Researcher: The target is a CinA-like protein from Bdellovibrionales: MSLNNEKLQELIRSLRDQKLTVGFAESCTGGALSAFLTEQPGVSDIFLGSVVSYSNEAKVDLLGVRRDTLMQEGAVSETVARQMAHGVRRQLKTDWSVAITGIAGPTGGTPSKPVGTVCFAIAGPGFEDSRKELFSGDRKSIQMTSVDYAVAWLKEVLDKK

The starting design is a 74-residue minibinder: SDEELVDKLMNIYENLLMILVFKPDSKEAKRMKNIIRKEIVEKLEKLSSKDQEKFLQRAEKARQKYTDLYDANR

A model of the two together, with the target as the first chain:
Amino acid sequence: MSLNNEKLQELIRSLRDQKLTVGFAESCTGGALSAFLTEQPGVSDIFLGSVVSYSNEAKVDLLGVRRDTLMQEGAVSETVARQMAHGVRRQLKTDWSVAITGIAGPTGGTPSKPVGTVCFAIAGPGFEDSRKELFSGDRKSIQMTSVDYAVAWLKEVLDKK
Amino acid sequence: SDEELVDKLMNIYENLLMILVFKPDSKEAKRMKNIIRKEIVEKLEKLSSKDQEKFLQRAEKARQKYTDLYDANR
Repeated sequence: MSLNNEKLQELIRSLRDQKLTVGFAESCTGGALSAFLTEQPGVSDIFLGSVVSYSNEAKVDLLGVRRDTLMQEGAVSETVARQMAHGVRRQLKTDWSVAITGIAGPTGGTPSKPVGTVCFAIAGPGFEDSRKELFSGDRKSIQMTSVDYAVAWLKEVLDKK
Repeated sequence: SDEELVDKLMNIYENLLMILVFKPDSKEAKRMKNIIRKEIVEKLEKLSSKDQEKFLQRAEKARQKYTDLYDANR
């Protein structure tokens, strides 16, 4: 497993220097993004927590994901990722949030959403964006690539604010 | 029962998805799909957590199935 510790340290420093907090909404990564961040000691000043919303009901009940959106677009969609990011930001009262929902496999893929399809969203003060990516590899690789992607993308967003 | 009503609405919803595979420009089918979907959402809130998850998973599978069928017939 080849997670980018240098980028993680850069993200932590950027959040800390600006006195910003972050929270995560995870699904297919099962808490791995949160675990990666908390491997660093003393992050309670910038990390307020996360919600692992694995089921559709958990997304609705814990994060306020709309049942209507789940029916129209499915749980692996940019719209659901945006709702997850807004939900966790609201619930934990963080400055920033990152959401991840995807198909880590080995099953669950379709031609329109193959295994490795992962949607991300970032929400923050005056900012909202989402992305859809297609990663290769096995379940573990897709999960870890998603963690690295989320860290790198949030860092990029913070650099451009 | 509320579960039986949602089950019937889901059957109608699935049939409308199938119609749209073959008639994707049908304004009537699109309108009816949206009406049925909103009815399902409203009634789903009244069901147990287990039944809500069951029907949301059923809807996901239906959407995936008919999206794939639509793409295969183009």

How does it sit?

Modeller: Every structure and binding outcome here is computed, not measured. Binder Tyr13, Arg37, Ile40 and Ala59 surround target Met71, and Arg37 forms a salt bridge with target Asp68. Binder Val41, Leu44, Glu45 and Gln52 meet target Arg67. Along the binder's third helix, Glu53 and Leu56 touch target Asn56, while Arg63, Gln64 and Asp68 reach target Glu73, Thr110 and Pro111, respectively.

Researcher: Does p.Arg63Thr make the binder less effective?

Modeller: No, it is predicted to be far more effective, and becomes the baseline. Arginine sits near the target's positive Lys113. Threonine hydrogen-bonds to the target's Met71 backbone, and binder Gln64 gains hydrogen bonds to target Thr110 and Ser112. Better fit and less repulsion may both contribute.

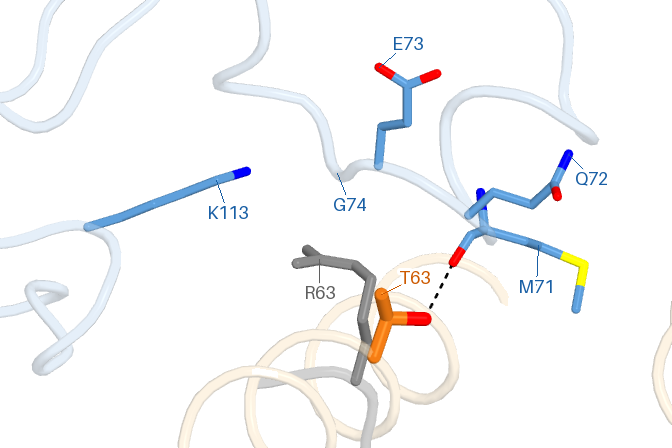
p.Arg63Thr near target Met71, Gln72 and Lys113, with the old side chain gray, the new orange and target residues blue. Dashes in these pictures mark polar contacts in a single prediction; some don't hold up in repeat predictions, and the text doesn't count them.

Researcher: Can I order p.Met10Phe without risking binding?

Modeller: No, predicted binding drops. On the first helix, methionine grazes target Met71, whereas phenylalanine rests against it. The added contact doesn't explain the loss.

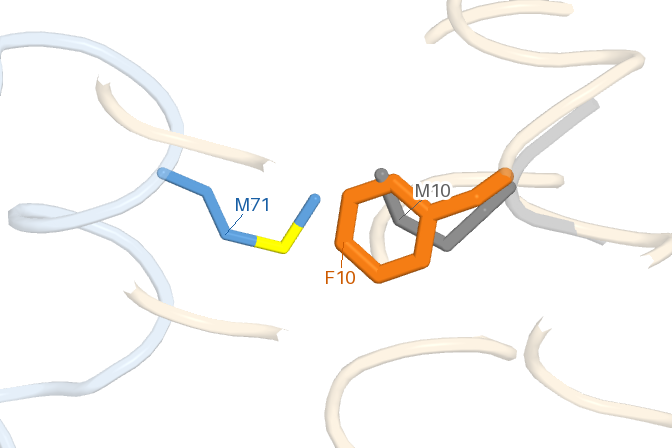
p.Met10Phe beside target Met71.

Researcher: With p.Arg37Tyr/p.Leu44Met/p.Gln64Asn, is the binder less sticky?

Modeller: Yes, far less in the prediction, which cannot place it reliably. The original residues supply the salt bridge to target Asp68, packing against Arg67 and hydrogen bonds to Thr110 and Ser112. Disturbing any of these could be responsible.

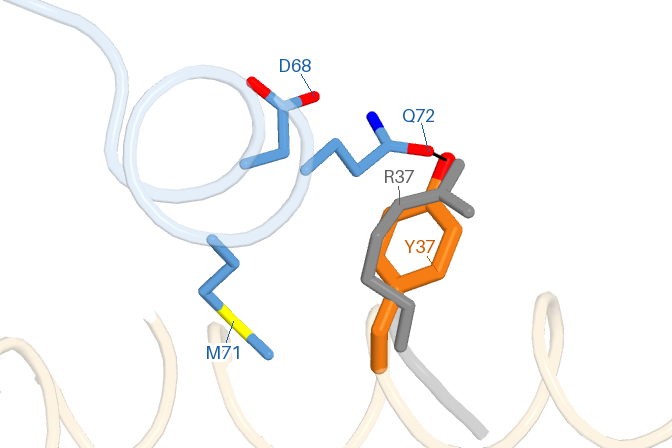
p.Arg37Tyr with target Asp68, Met71 and Gln72.

Researcher: Is the p.Glu60Asn variant worse than the baseline?

Modeller: Yes, it is modelled as worse. This third-helix glutamate hydrogen-bonds to target Asn56 and the Ala75 backbone. Asparagine only brushes target Gly74 and Ala75, and is probably too short to make those bonds.

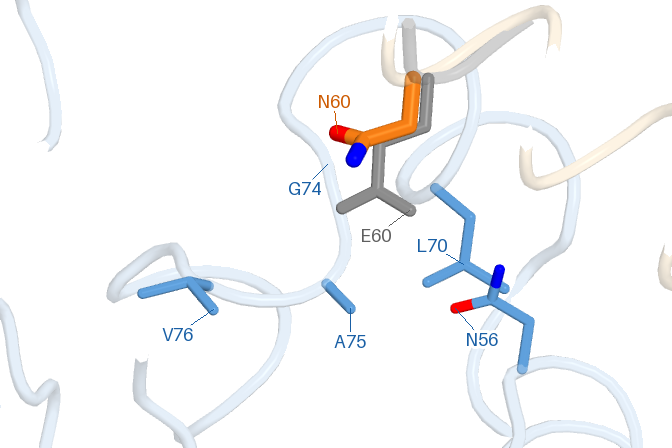
p.Glu60Asn with target Asn56, Gly74 and Ala75.

Researcher: Does p.Asp2Asn undermine what the baseline does well?

Modeller: No, it is expected to keep pace. Neither side chain makes lasting target contact from the start of the first helix. The baseline keeps aspartate.

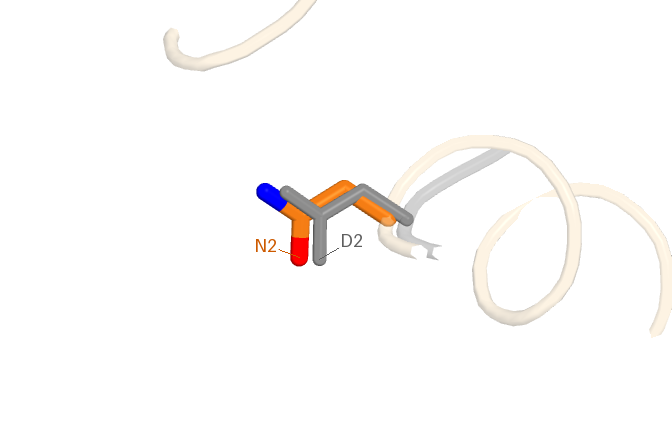
p.Asp2Asn, with no target residue near enough to draw.

Researcher: Does p.Asp68Gln render the binder less effective?

Modeller: Yes, predicted binding is much weaker. Glutamine still touches target Pro111 but loses aspartate's hydrogen bonds to the Ser112 side chain and backbone. Binder Glu60 and Gln64 also lose hydrogen bonds, suggesting that aspartate steadies this stretch of helix against the target.

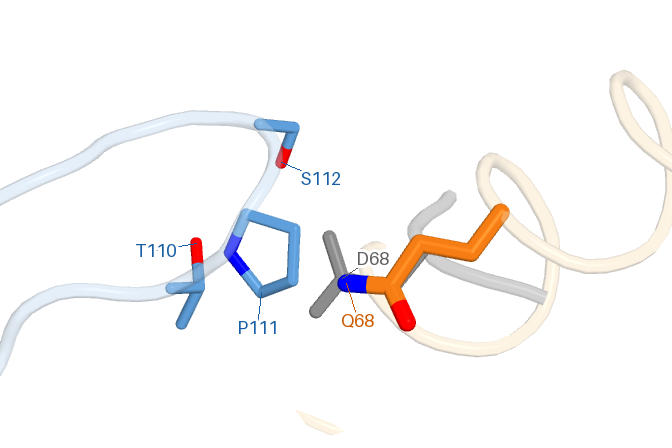
p.Asp68Gln with target Thr110, Pro111 and Ser112.

Researcher: Can I order p.Val41Ala/p.Gln52Ser/p.Gln64Glu without losing binding?

Modeller: Yes, binding is predicted to improve, and all three mutations enter the baseline. Alanine keeps valine's contacts with target Arg67 and Asp68. Position 52 switches its hydrogen bond from target Arg67 to Glu57, which binder Leu56 now also touches. Binder Glu64 stays against target Thr110 but lacks glutamine's hydrogen bonds. No mutation can be credited alone.

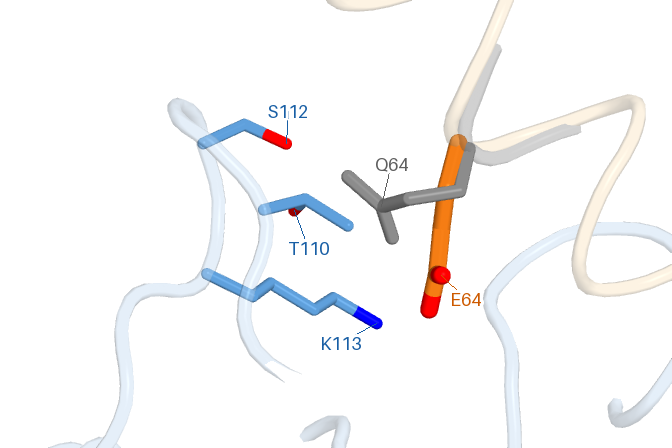
p.Gln64Glu with target Thr110, Ser112 and Lys113.

Researcher: Does p.Ile40Phe/p.Leu44Ile/p.Asp68Leu leave the binder less sticky?

Modeller: Yes, much less as modelled, with no dependable bound arrangement. Leucine cannot reproduce aspartate's hydrogen bonds to target Ser112, a plausible cause given p.Asp68Gln. Reshaping the second helix's side chains against target Met71 and Arg67 may also hurt.

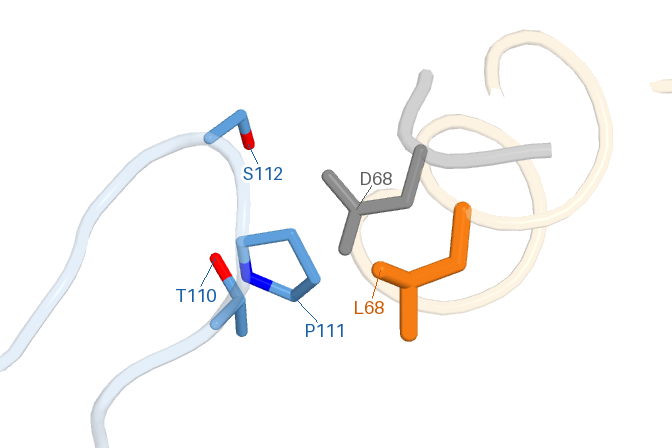
p.Asp68Leu, overlaid on the baseline pose, with target Thr110, Pro111 and Ser112.

Researcher: Is p.Leu56Asp worse at binding than the baseline?

Modeller: Yes, it is predicted to be far worse, and its placement is uncertain. Leucine nestles among target Asn56, Glu57, Arg67 and Leu70. Aspartate probably sacrifices that packing and partly buries a charge.

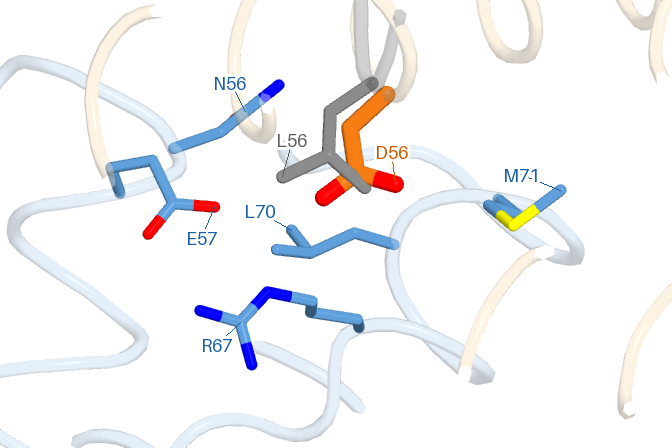
p.Leu56Asp, overlaid on the baseline pose, with target Asn56, Glu57, Arg67 and Leu70.

Researcher: Does p.Arg37Glu/p.Glu45Arg/p.Leu56Tyr undermine the baseline?

Modeller: Yes, severely, according to the prediction. Binder Glu37 loses the salt bridge to target Asp68, and binder Arg45 brings positive charge beside target Arg67. Tyrosine hydrogen-bonds to target Glu57, while binder Ser52 loses that partner. Both charge reversals look unsuited to this target helix, though tyrosine's bulk could share the blame.

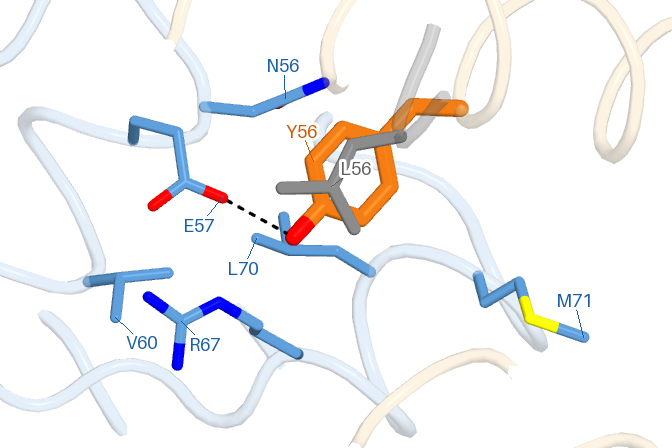
p.Leu56Tyr with target Asn56, Glu57, Leu70 and Met71.

Researcher: Does p.Glu53Gln make the binder less effective?

Modeller: Yes, computed binding falls sharply. Both residues hydrogen-bond to the backbone of target Asn56 and Glu57, and packing merely shifts from Ser55 to Glu57, so the contacts explain little. Perhaps negative charge suits the exposed backbone amides at the start of that target helix.

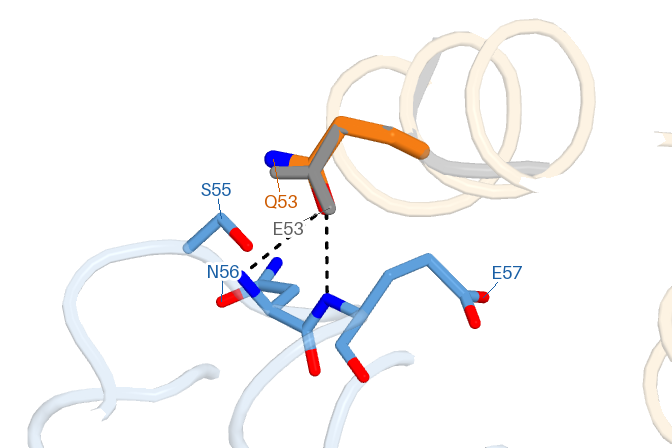
p.Glu53Gln with target Ser55, Asn56 and Glu57.

Researcher: Can I order p.Ala59Leu without worrying about binding?

Modeller: No, a large drop is expected, and no convincing complex emerges. This third-helix alanine lies against target Met71, where there is probably no room for leucine.

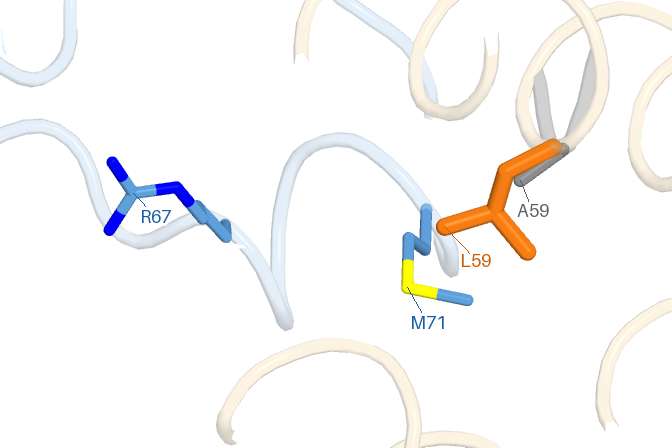
p.Ala59Leu, overlaid on the baseline pose, with target Arg67 and Met71.

Researcher: With p.Glu60Leu, does the binder become less sticky?

Modeller: Yes, far less in the prediction, with no settled position. Leucine's side chain cannot hydrogen-bond to target Asn56 or Ala75. Together with p.Glu60Asn, this suggests the site needs both reach and polarity.

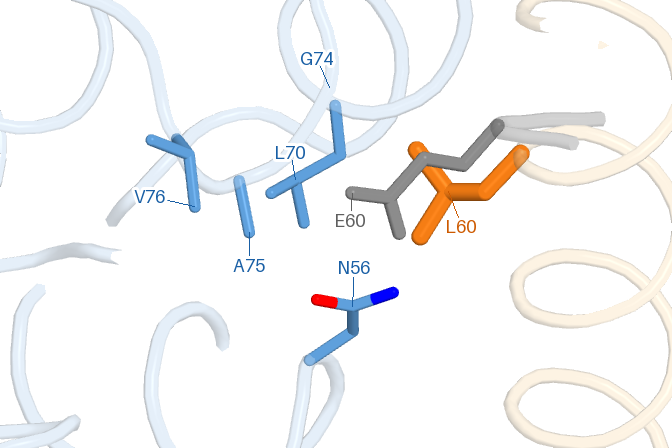
p.Glu60Leu, overlaid on the baseline pose, with target Asn56, Gly74 and Ala75.

Researcher: Is the p.Arg37Phe variant worse than the baseline?

Modeller: Yes, it is modelled as far worse and cannot be placed with confidence. Arginine pairs with target Asp68 and hydrogen-bonds to Gln72. Phenylalanine can do neither, and the variants carrying tyrosine or glutamate here also fit a need for positive charge.

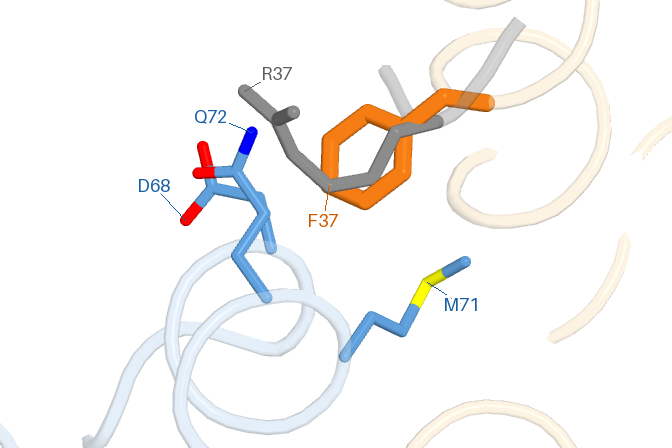
p.Arg37Phe with target Asp68, Met71 and Gln72.

Researcher: Does p.Tyr13Trp/p.Thr63Arg/p.Thr67Ile undermine the baseline?

Modeller: No, predicted binding keeps pace, and the baseline stays unchanged. Tryptophan retains contact with target Met71, and binder position 67 only skims target Ser112 either way. Arginine again approaches target Lys113, but now hydrogen-bonds to the Leu70 and Met71 backbones. Its cost may depend on context, or be offset by the other mutations.

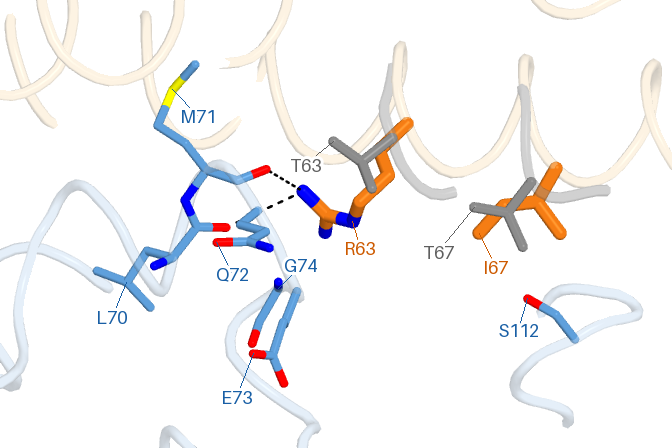
p.Thr63Arg/p.Thr67Ile with target Leu70, Met71, Glu73 and Ser112.

Researcher: Does p.Glu64Leu render the binder less effective?

Modeller: Yes, it is predicted to be less effective. Leucine keeps the contact with target Thr110 and adds Lys113, so lost packing isn't the explanation. A polar residue may simply suit this loop better.

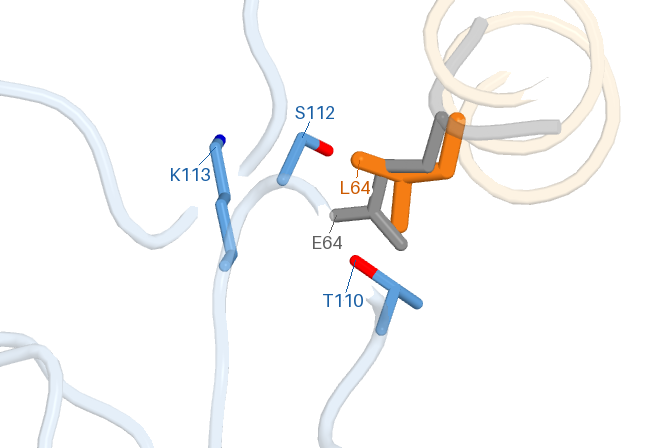
p.Glu64Leu with target Thr110, Ser112 and Lys113.

Researcher: Can I order p.Ile40Val/p.Glu53Arg/p.Glu60Arg without losing binding?

Modeller: No, expected binding drops steeply, and the bound geometry is unresolved. Valine trims a side chain touching target Met71, while arginines replace the glutamates that bond to target Asn56, Glu57 and Ala75. The earlier single mutations make the loss of those glutamates the likelier cause.

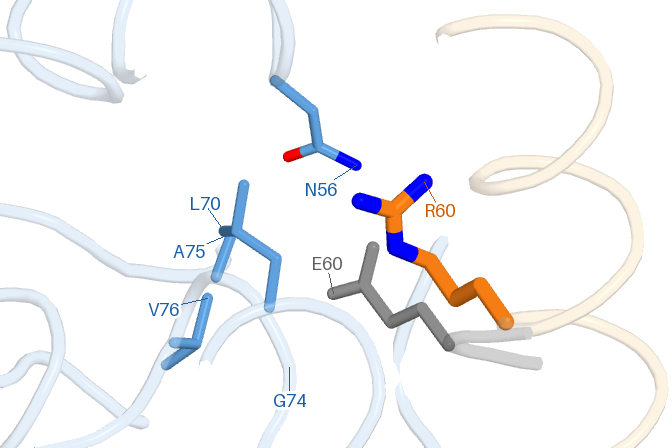
p.Glu60Arg, overlaid on the baseline pose, with target Asn56, Gly74 and Ala75.

Researcher: With p.Glu45Asp/p.Glu60Asn/p.Thr63Arg, is the binder less sticky?

Modeller: Yes, less sticky as modelled. Binder Asp45 gains a salt bridge to target Arg67, but asparagine loses glutamate's hydrogen bonds and arginine returns beside target Lys113. Binder Asp68 also loses its bonds to target Ser112. The losses apparently outweigh the gains.

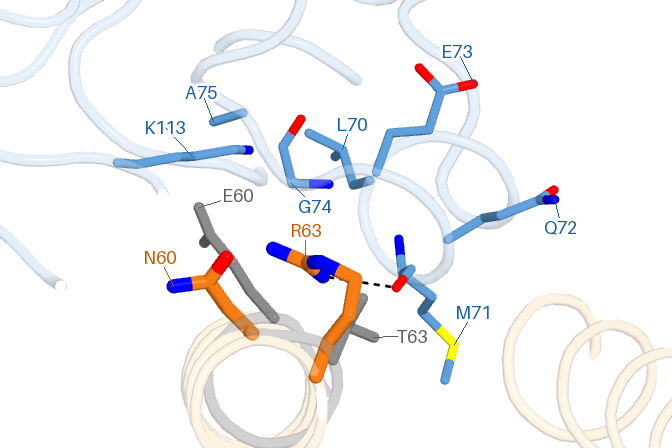
p.Glu60Asn/p.Thr63Arg with target Met71, Gly74, Ala75 and Lys113.

Researcher: Which design comes out best?

Modeller: The one carrying p.Val41Ala/p.Gln52Ser/p.Arg63Thr/p.Gln64Glu: SDEELVDKLMNIYENLLMILVFKPDSKEAKRMKNIIRKEIAEKLEKLSSKDSEKFLQRAEKATEKYTDLYDANR

It is predicted to bind far better than the starting design, with a confidently modelled interface.

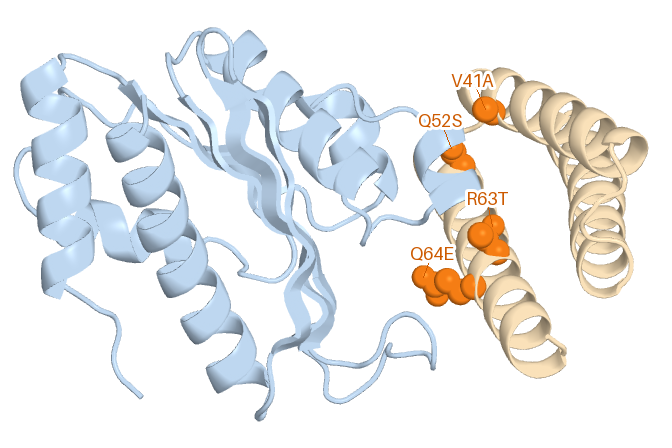
The final complex, with the target pale blue, the binder pale orange and side chains that differ from the start as orange spheres.

Researcher: What does this target want from a binder?

Modeller: The predictions favor close nonpolar packing surrounded by specific polar contacts. Binder Tyr13, Ile40 and a small Ala59 enclose target Met71, while binder Leu56 lies against target Leu70. Around them, the binder does best with positive Arg37 facing target Asp68, and with carboxylates that reach target backbone: Glu53 for target Asn56 and Glu57, Glu60 for target Ala75, and Asp68 for target Ser112.

On the binder, they also favor threonine at 63, although arginine is tolerated in one combination, and a polar residue at 64. Ala41, Ser52 and Glu64 are supported as an improvement only as a group. The predictions argue against removing the charges at 37, 53, 60 or 68, putting aspartate at 56, enlarging 59 or placing phenylalanine at 10.